# Shaping a minibinder for a Pyrenophora AltA1 domain protein

The target is an AltA1 domain containing protein from the fungus Pyrenophora. The site lies mostly on its β-strands, where small and nonpolar side chains sit among polar and charged ones.

Target sequence: MRFITLAALFGAAAMAQPAREDPTEKLFISNYAISTTPNAFPTMSFRISAKNATHLVCATGKYQYQDLMMNSFECPFPDGSSKYRFNVARSNTERSGYKFSLAHELAPGFGVSAINVTIPTVCAAARPGYVTCVQNGPYVGKMTTLG

Starting minibinder, 79 residues: MLSFYINILLAAVAVGLPEPYIDEGIEDSKEALKDNGMDDELEQFEKAVEKYEAVKDDPEALAKLLEENGVEKVDPTVN

Folding the sequences together gives this model.
């Protein structure tokens, strides 16, 4: 009688499964908008759809009642919990849009999935100093695990 | 000074986004204002939406609405 050793099966499964899973998360962004004025932190809002979110609101100023990081914001679920957050770059060196980073805190032991984003926009000015840029067309991105 | 959400609406109109995108943005802006308990700003936004809806099919009236608010499209390669 031939026995398949559990150690051989365990070793093969352990080595293959973690390396074979796709570490990426598909991200859709819609209704992105940003408004800037001279000498003011930009106001930004958008919605995300991803692994654990459907049309989830992300906005500067929303849930910014704590000053942990001046440019960091949560995208809370309706129940007030949050797994998604974003960080806004203050530079306005390009007219195509502002750079921001988005992070998804994964289950314990699985790390953080993240992306650096620049949304293609078209812009309008209102009065001297106001520029508002809005998303033009769909955005699809890919978040990757940072460990 | 215009609110952020009113600026979004007028900018989307000024740059000529298709109406379905403008409508989706209106609903998203209302939801954001409600979720943050910004009732006074929500009331102002809803009035701005009513003005837009009243003139959206009249190109001359729509252009007047944008001019009254000082809103114009900006070329990405200019300033």

The binder's first helix lays Phe4, Asn7, Ile8, Ala11 and Val15 against these strands. From its second helix, Asp28 and Glu31 form salt bridges with target Arg47, while a loop near its C-terminus hydrogen-bonds to the target's backbone.

All structures and binding effects here are computed, not measured, and may be mistaken. Each variant is compared with its parent, the best design so far.

## Ala11Tyr and Asp75Tyr

In which direction should Ala11Tyr with Asp75Tyr shift predicted affinity?

Prediction: Downward, by a long way.

In the parent, Ala11 of the first helix rests on target Thr132, and loop residue Asp75 has no steady partner. The variant cannot be placed on the target with confidence. A tyrosine ring may be too large for a space that suits a methyl group, but neither substitution is tested alone.

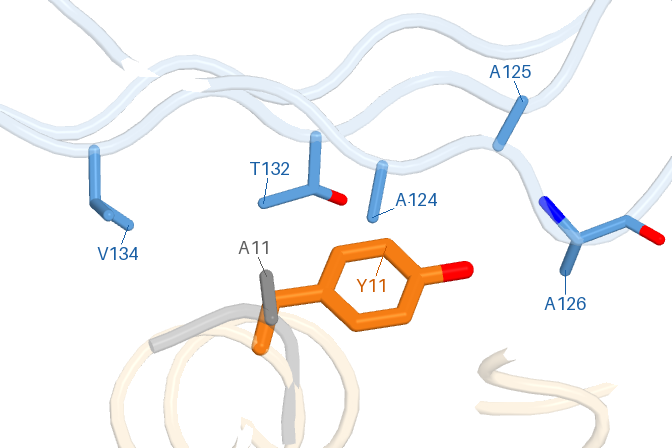
Ala11Tyr near target Thr132 and Val134, with the old side chain gray, the new one orange and target residues blue. Dashes in these pictures mark polar contacts in a single prediction; the text counts only contacts that most of the models share.

## Asn36Gln and Val71Trp

Is modelled binding better after Asn36Gln and Val71Trp, or not?

Prediction: It is not. It is worse.

Asn36, in the second helix, originally touches target Lys62, and loop residue Val71 touches target Ala126. Both side chains grow, and no reliable binding arrangement emerges. Crowding at either place is a possible cause.

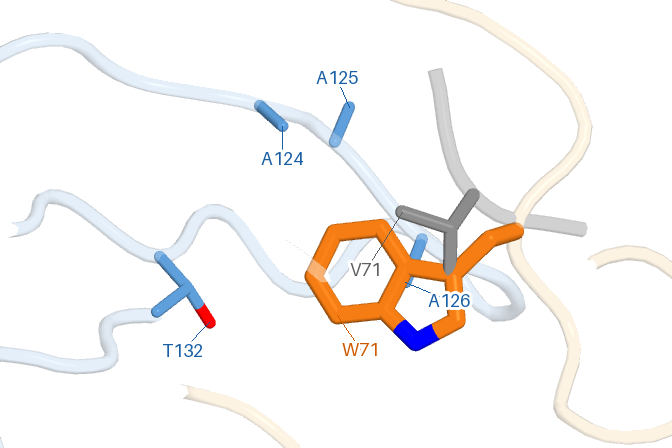
Val71Trp beside target Ala125, Ala126 and Thr132.

## Phe4Leu and Glu72Thr

Would we expect better or worse binding after Phe4Leu and Glu72Thr?

Prediction: Much worse.

Phe4 in the first helix spreads across target Ala33, Ile34, Ser35, Thr43, Met44 and Ser45, whereas loop residue Glu72 holds target Ala125 backbone to backbone. The variant's position on the target is uncertain. Leucine probably cannot cover that patch as a flat ring does, though threonine may share the blame.

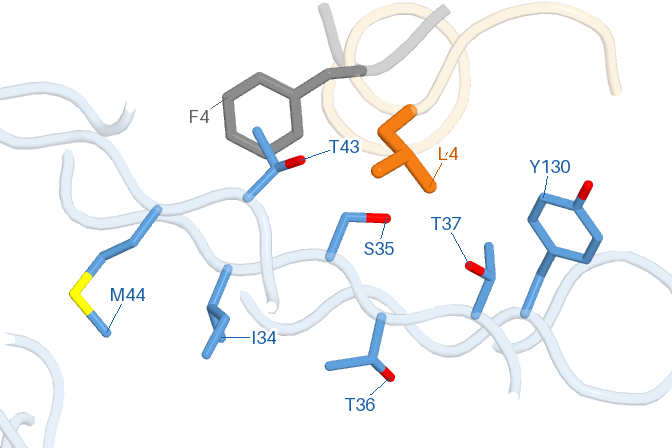
Phe4Leu among target Ile34, Ser35, Thr43 and Met44.

## Glu24Ile and Lys73Glu

If we make Glu24Ile and Lys73Glu, do we lose predicted affinity?

Prediction: Yes, affinity falls.

Glu24 in the second helix lies against target Asn31, which isoleucine hardly reaches. Loop position 73 only grazes target Cys123 and Ala124, whichever charge it bears. A nonpolar side chain may be a poor neighbour for the asparagine's amide, but the charge reversal could also matter.

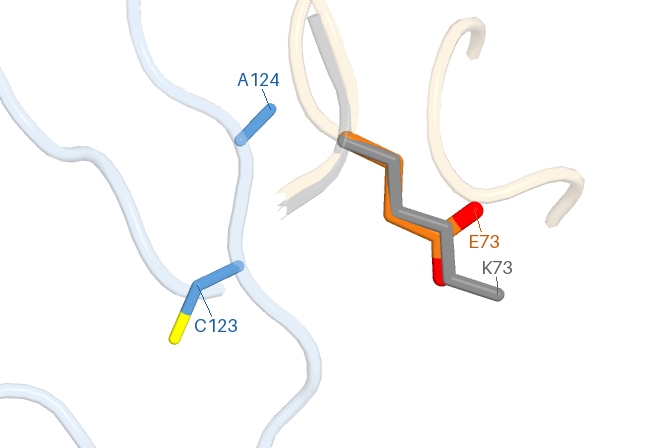
Lys73Glu next to target Cys123 and Ala124.

## Asn7Val

Does Asn7Val impair computed binding?

Prediction: Yes, severely.

Asn7 sits in the first helix against target Thr132, and with valine there, no dependable complex is found. This suggests that the position needs a polar group, or that it tolerates valine's branching close to the backbone poorly.

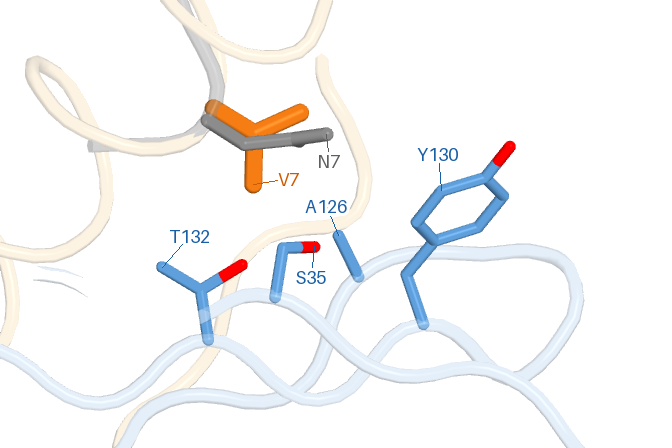
Asn7Val with target Ser35, Tyr130 and Thr132.

## Glu72Asp

Which way should Glu72Asp move predicted affinity?

Prediction: Downward; affinity likely drops.

This loop residue keeps both its negative charge and its backbone hydrogen bond to target Ala125. The side chain shortens by one carbon, but the contacts do not explain the loss.

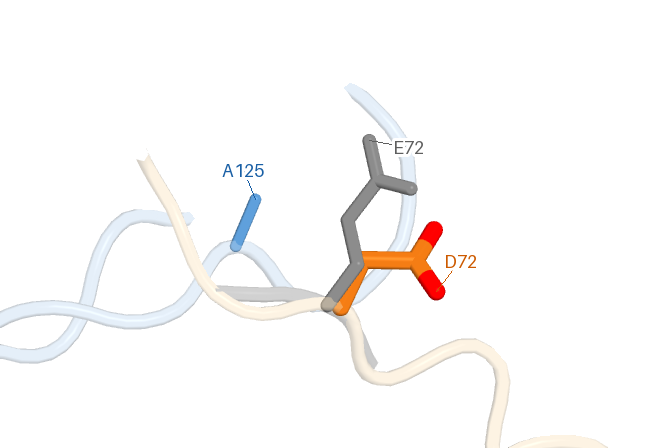
Glu72Asp alongside target Ala125.

## Leu17Met

Is binding expected to be better after Leu17Met, or not?

Prediction: No, it is worse.

Leu17, in the loop after the first helix, leans on target Val134. Methionine keeps that contact and also reaches target Asn136, so touching more of the target is no guarantee of a gain. Its flexible chain may cost more to hold still.

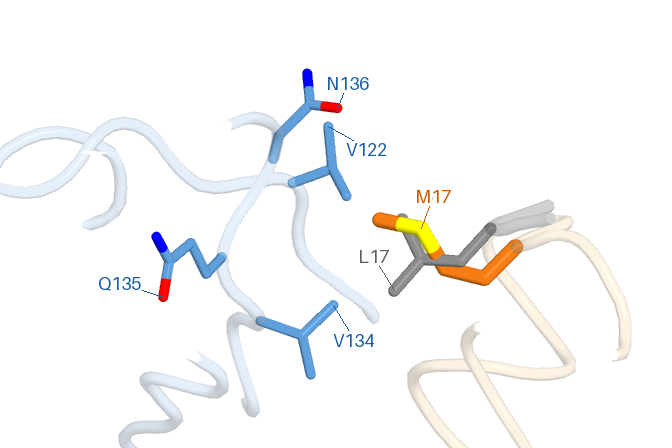
Leu17Met near target Val134, Gln135 and Asn136.

## Leu2Lys and Val15Ile

Would the modelled binder bind better or worse with Leu2Lys and Val15Ile?

Prediction: Worse, apparently.

Position 2, near the binder's N-terminus, is peripheral: leucine brushes target Arg127, and lysine brushes target Tyr130. Position 15 in the first helix meets target Val122 and Cys123 before and after. These contacts single out neither substitution.

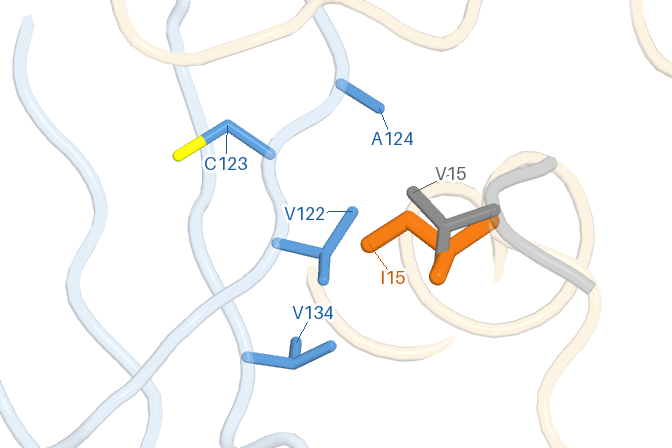
Val15Ile facing target Val122 and Cys123.

## Ile8Gln and Val15Ile

If we combine Ile8Gln with Val15Ile, is computed affinity lost?

Prediction: Yes, it falls.

In the parent's first helix, Ile8 covers target Ala33 and Val15 meets target Val122 and Cys123. The variant has no trustworthy placement. Glutamine's polar amide seems ill suited to an alanine methyl group, although its effect cannot be separated from that of Val15Ile.

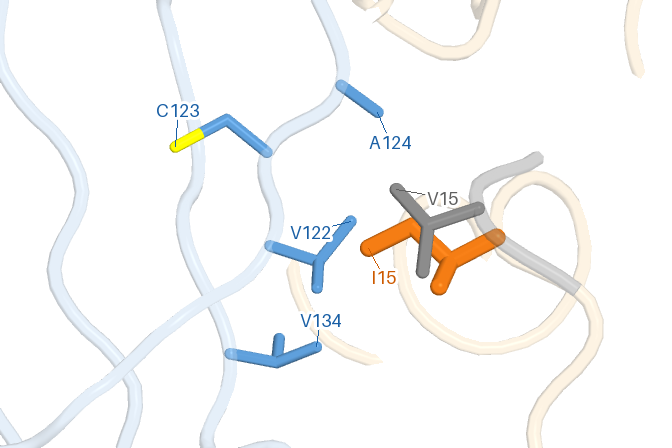
Val15Ile with target Val122, Cys123, Ala124 and Val134.

## Asn7Asp

Is Asn7Asp expected to impair binding?

Prediction: No, it improves binding greatly.

Aspartate keeps the first helix's contact with target Thr132 and adds a salt bridge to target Arg127. It has nearly the shape of asparagine, so the new charge is the likely source of the gain, outweighing the lost contact between binder Val71 and target Ala126. Valine, by contrast, offers neither that shape nor that charge. This variant becomes the parent.

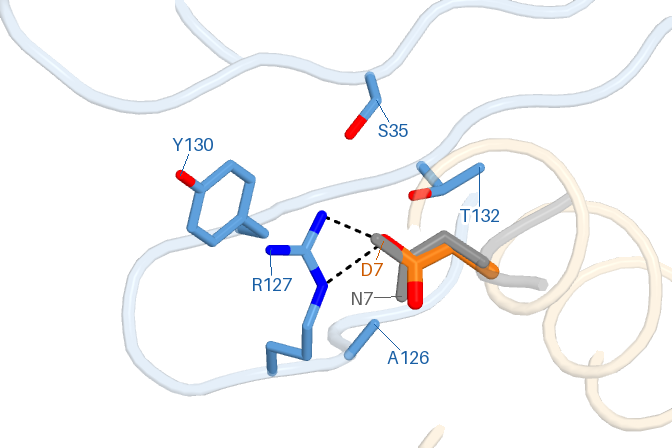
Asn7Asp with target Arg127 and Thr132.

## Ile8Ala

In which direction does Ile8Ala shift modelled affinity?

Prediction: Downward; affinity likely drops.

Isoleucine sits firmly on target Ala33, whereas alanine only skims target Ala33, Thr132 and Val134. Trimming the side chain probably leaves a gap beneath the first helix.

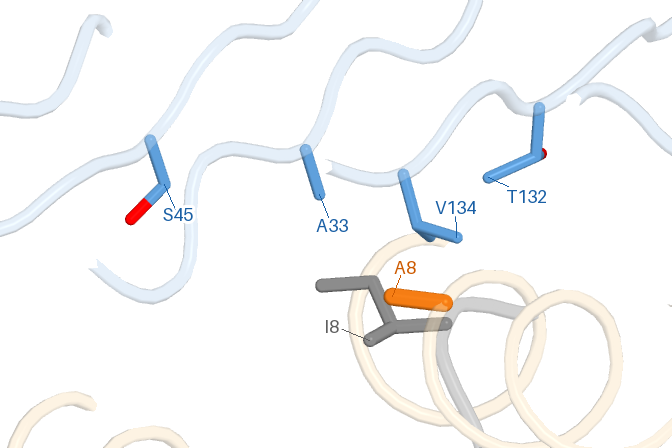
Ile8Ala near target Ala33, Thr132 and Val134.

## Val15Ile

Is predicted binding better with Val15Ile alone, or not?

Prediction: It is not. It is far worse.

Isoleucine still contacts target Val122 and Cys123. Elsewhere, however, binder Leu17 leaves target Val134, and binder Asp28 loses its hydrogen bond to target Asn31. The extra carbon may nudge the first helix enough to disturb the wider interface.

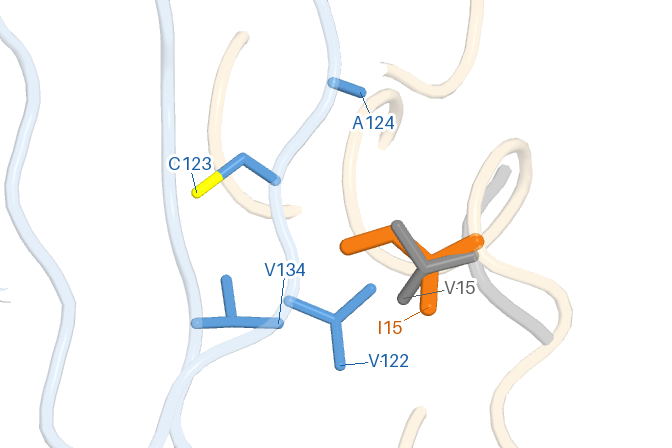
Val15Ile beside target Val122, Cys123 and Val134.

## Glu24Ser and Met38Ala

Should we expect better or worse binding after Glu24Ser and Met38Ala?

Prediction: Better.

Where glutamate simply rests against target Asn31, serine hydrogen-bonds to it from the second helix. Loop position 38 has no lasting target contact in either form. The new bond is a plausible explanation, and one that isoleucine's side chain could not supply, but Met38Ala may contribute too. Both substitutions pass into the new parent.

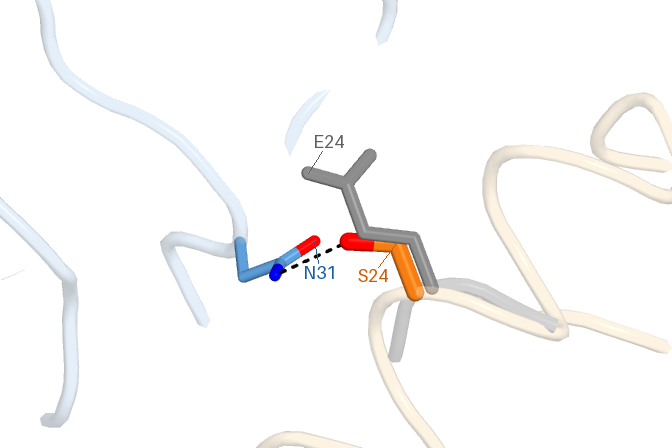
Glu24Ser next to target Asn31.

## Val15Ile in the parent carrying Ser24 and Ala38

If we make Val15Ile in this parent, do we lose predicted affinity?

Prediction: Yes, affinity falls.

Position 15 stays on target Val122 and Cys123, and binder Leu17 gains a contact with target Asn136. Yet the hydrogen bond from binder Asp28 to target Asn31 disappears again. The repetition supports the idea that added bulk here alters how the whole binder sits.

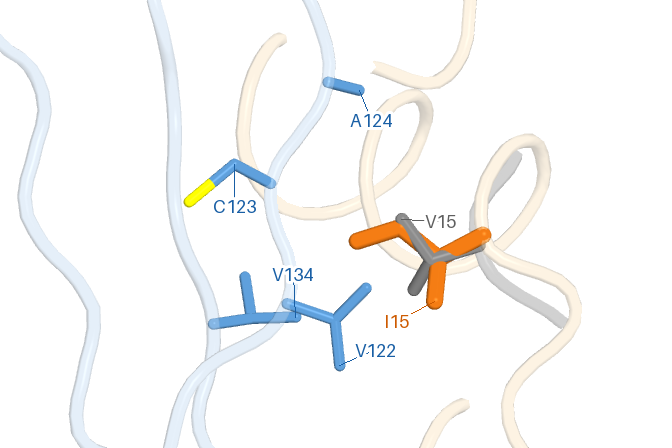
Val15Ile among target Val122, Cys123 and Ala124.

## Glu72Lys

Does Glu72Lys impair modelled binding?

Prediction: No; binding stays about the same.

The loop's hydrogen bond to target Ala125 uses only backbone atoms, and it survives the charge reversal. Charge therefore seems unimportant here, although aspartate's loss in an earlier parent warns that not every side chain will do. The parent keeps Glu72.

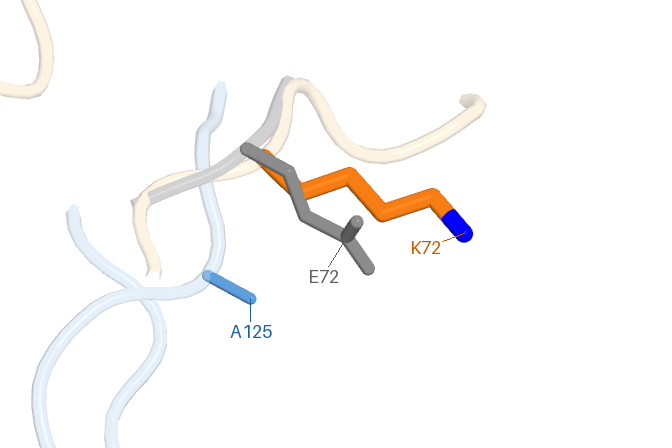
Glu72Lys alongside target Ala125.

## Ile8Val and Val74Leu

Which way should Ile8Val with Val74Leu shift predicted affinity?

Prediction: Upward; affinity likely rises.

Valine at position 8 preserves the first helix's contact with target Ala33. In the loop, Leu74 retains the backbone hydrogen bond to target Cys123 and the packing against Cys123, Ala124 and Ala125, while extending to target Arg95 and Val131.

Elsewhere, binder Asp28 gains a backbone hydrogen bond with target Arg47 and a contact with target His55, but stops packing against target Asn31. Binder Asp7 comes off target Thr132. Leucine's longer reach may drive the improvement, though neither substitution is isolated. Both are carried forward.

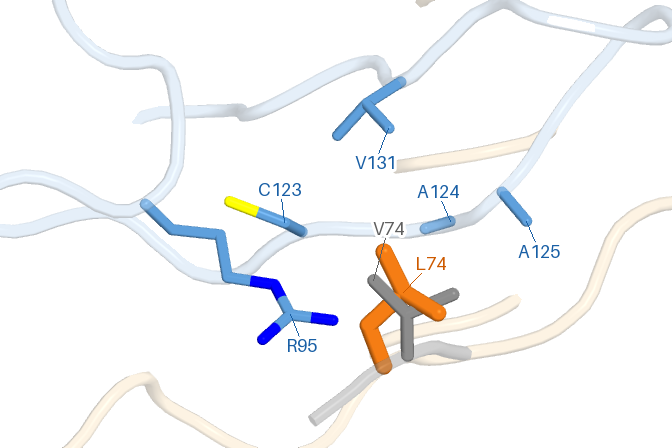
Val74Leu with target Arg95, Cys123 and Val131.

## What this target wants from a binder

The best design overall carries Asn7Asp, Ile8Val, Glu24Ser, Met38Ala and Val74Leu. It is predicted to bind far better than the starting design, and its interface is modelled with confidence.

Final sequence: MLSFYIDVLLAAVAVGLPEPYIDSGIEDSKEALKDNGADDELEQFEKAVEKYEAVKDDPEALAKLLEENGVEKLDPTVN

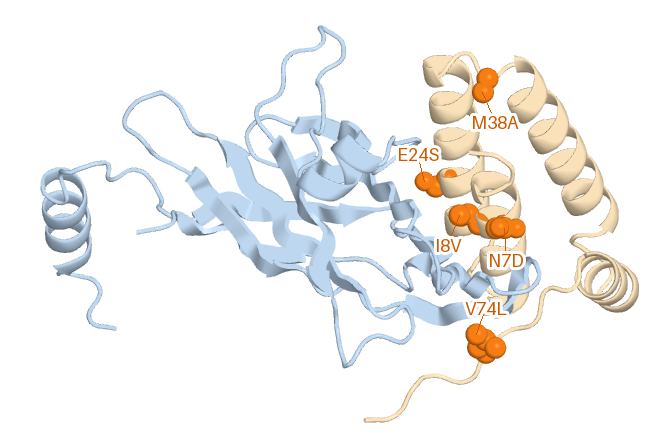
The whole final complex, with the target pale blue, the binder pale orange and side chains that differ from the start as orange spheres.

Along the binder's first helix, the predictions most clearly favor aspartate at position 7, paired with target Arg127. Around it they favor closely sized nonpolar side chains: valine or isoleucine at 8 over target Ala33, valine at 15 against target Val122 and Cys123, and leucine at 17 in the following loop. Phenylalanine at 4 and alanine at 11 also look worth keeping, on the evidence of paired substitutions.

On the second helix, the favored design is polar, with Ser24 bonding to target Asn31 and the acidic Asp28 and Glu31 beside target Arg47. In the C-terminal loop, it keeps backbone hydrogen bonds from positions 72 and 74 to target Ala125 and Cys123, with leucine at 74.

The predictions argue against valine at 7, alanine at 8, methionine at 17, aspartate at 72 and, repeatedly, isoleucine at 15. Less certainly, they disfavor large aromatic residues at 11 and 71, glutamine at 8 and isoleucine at 24.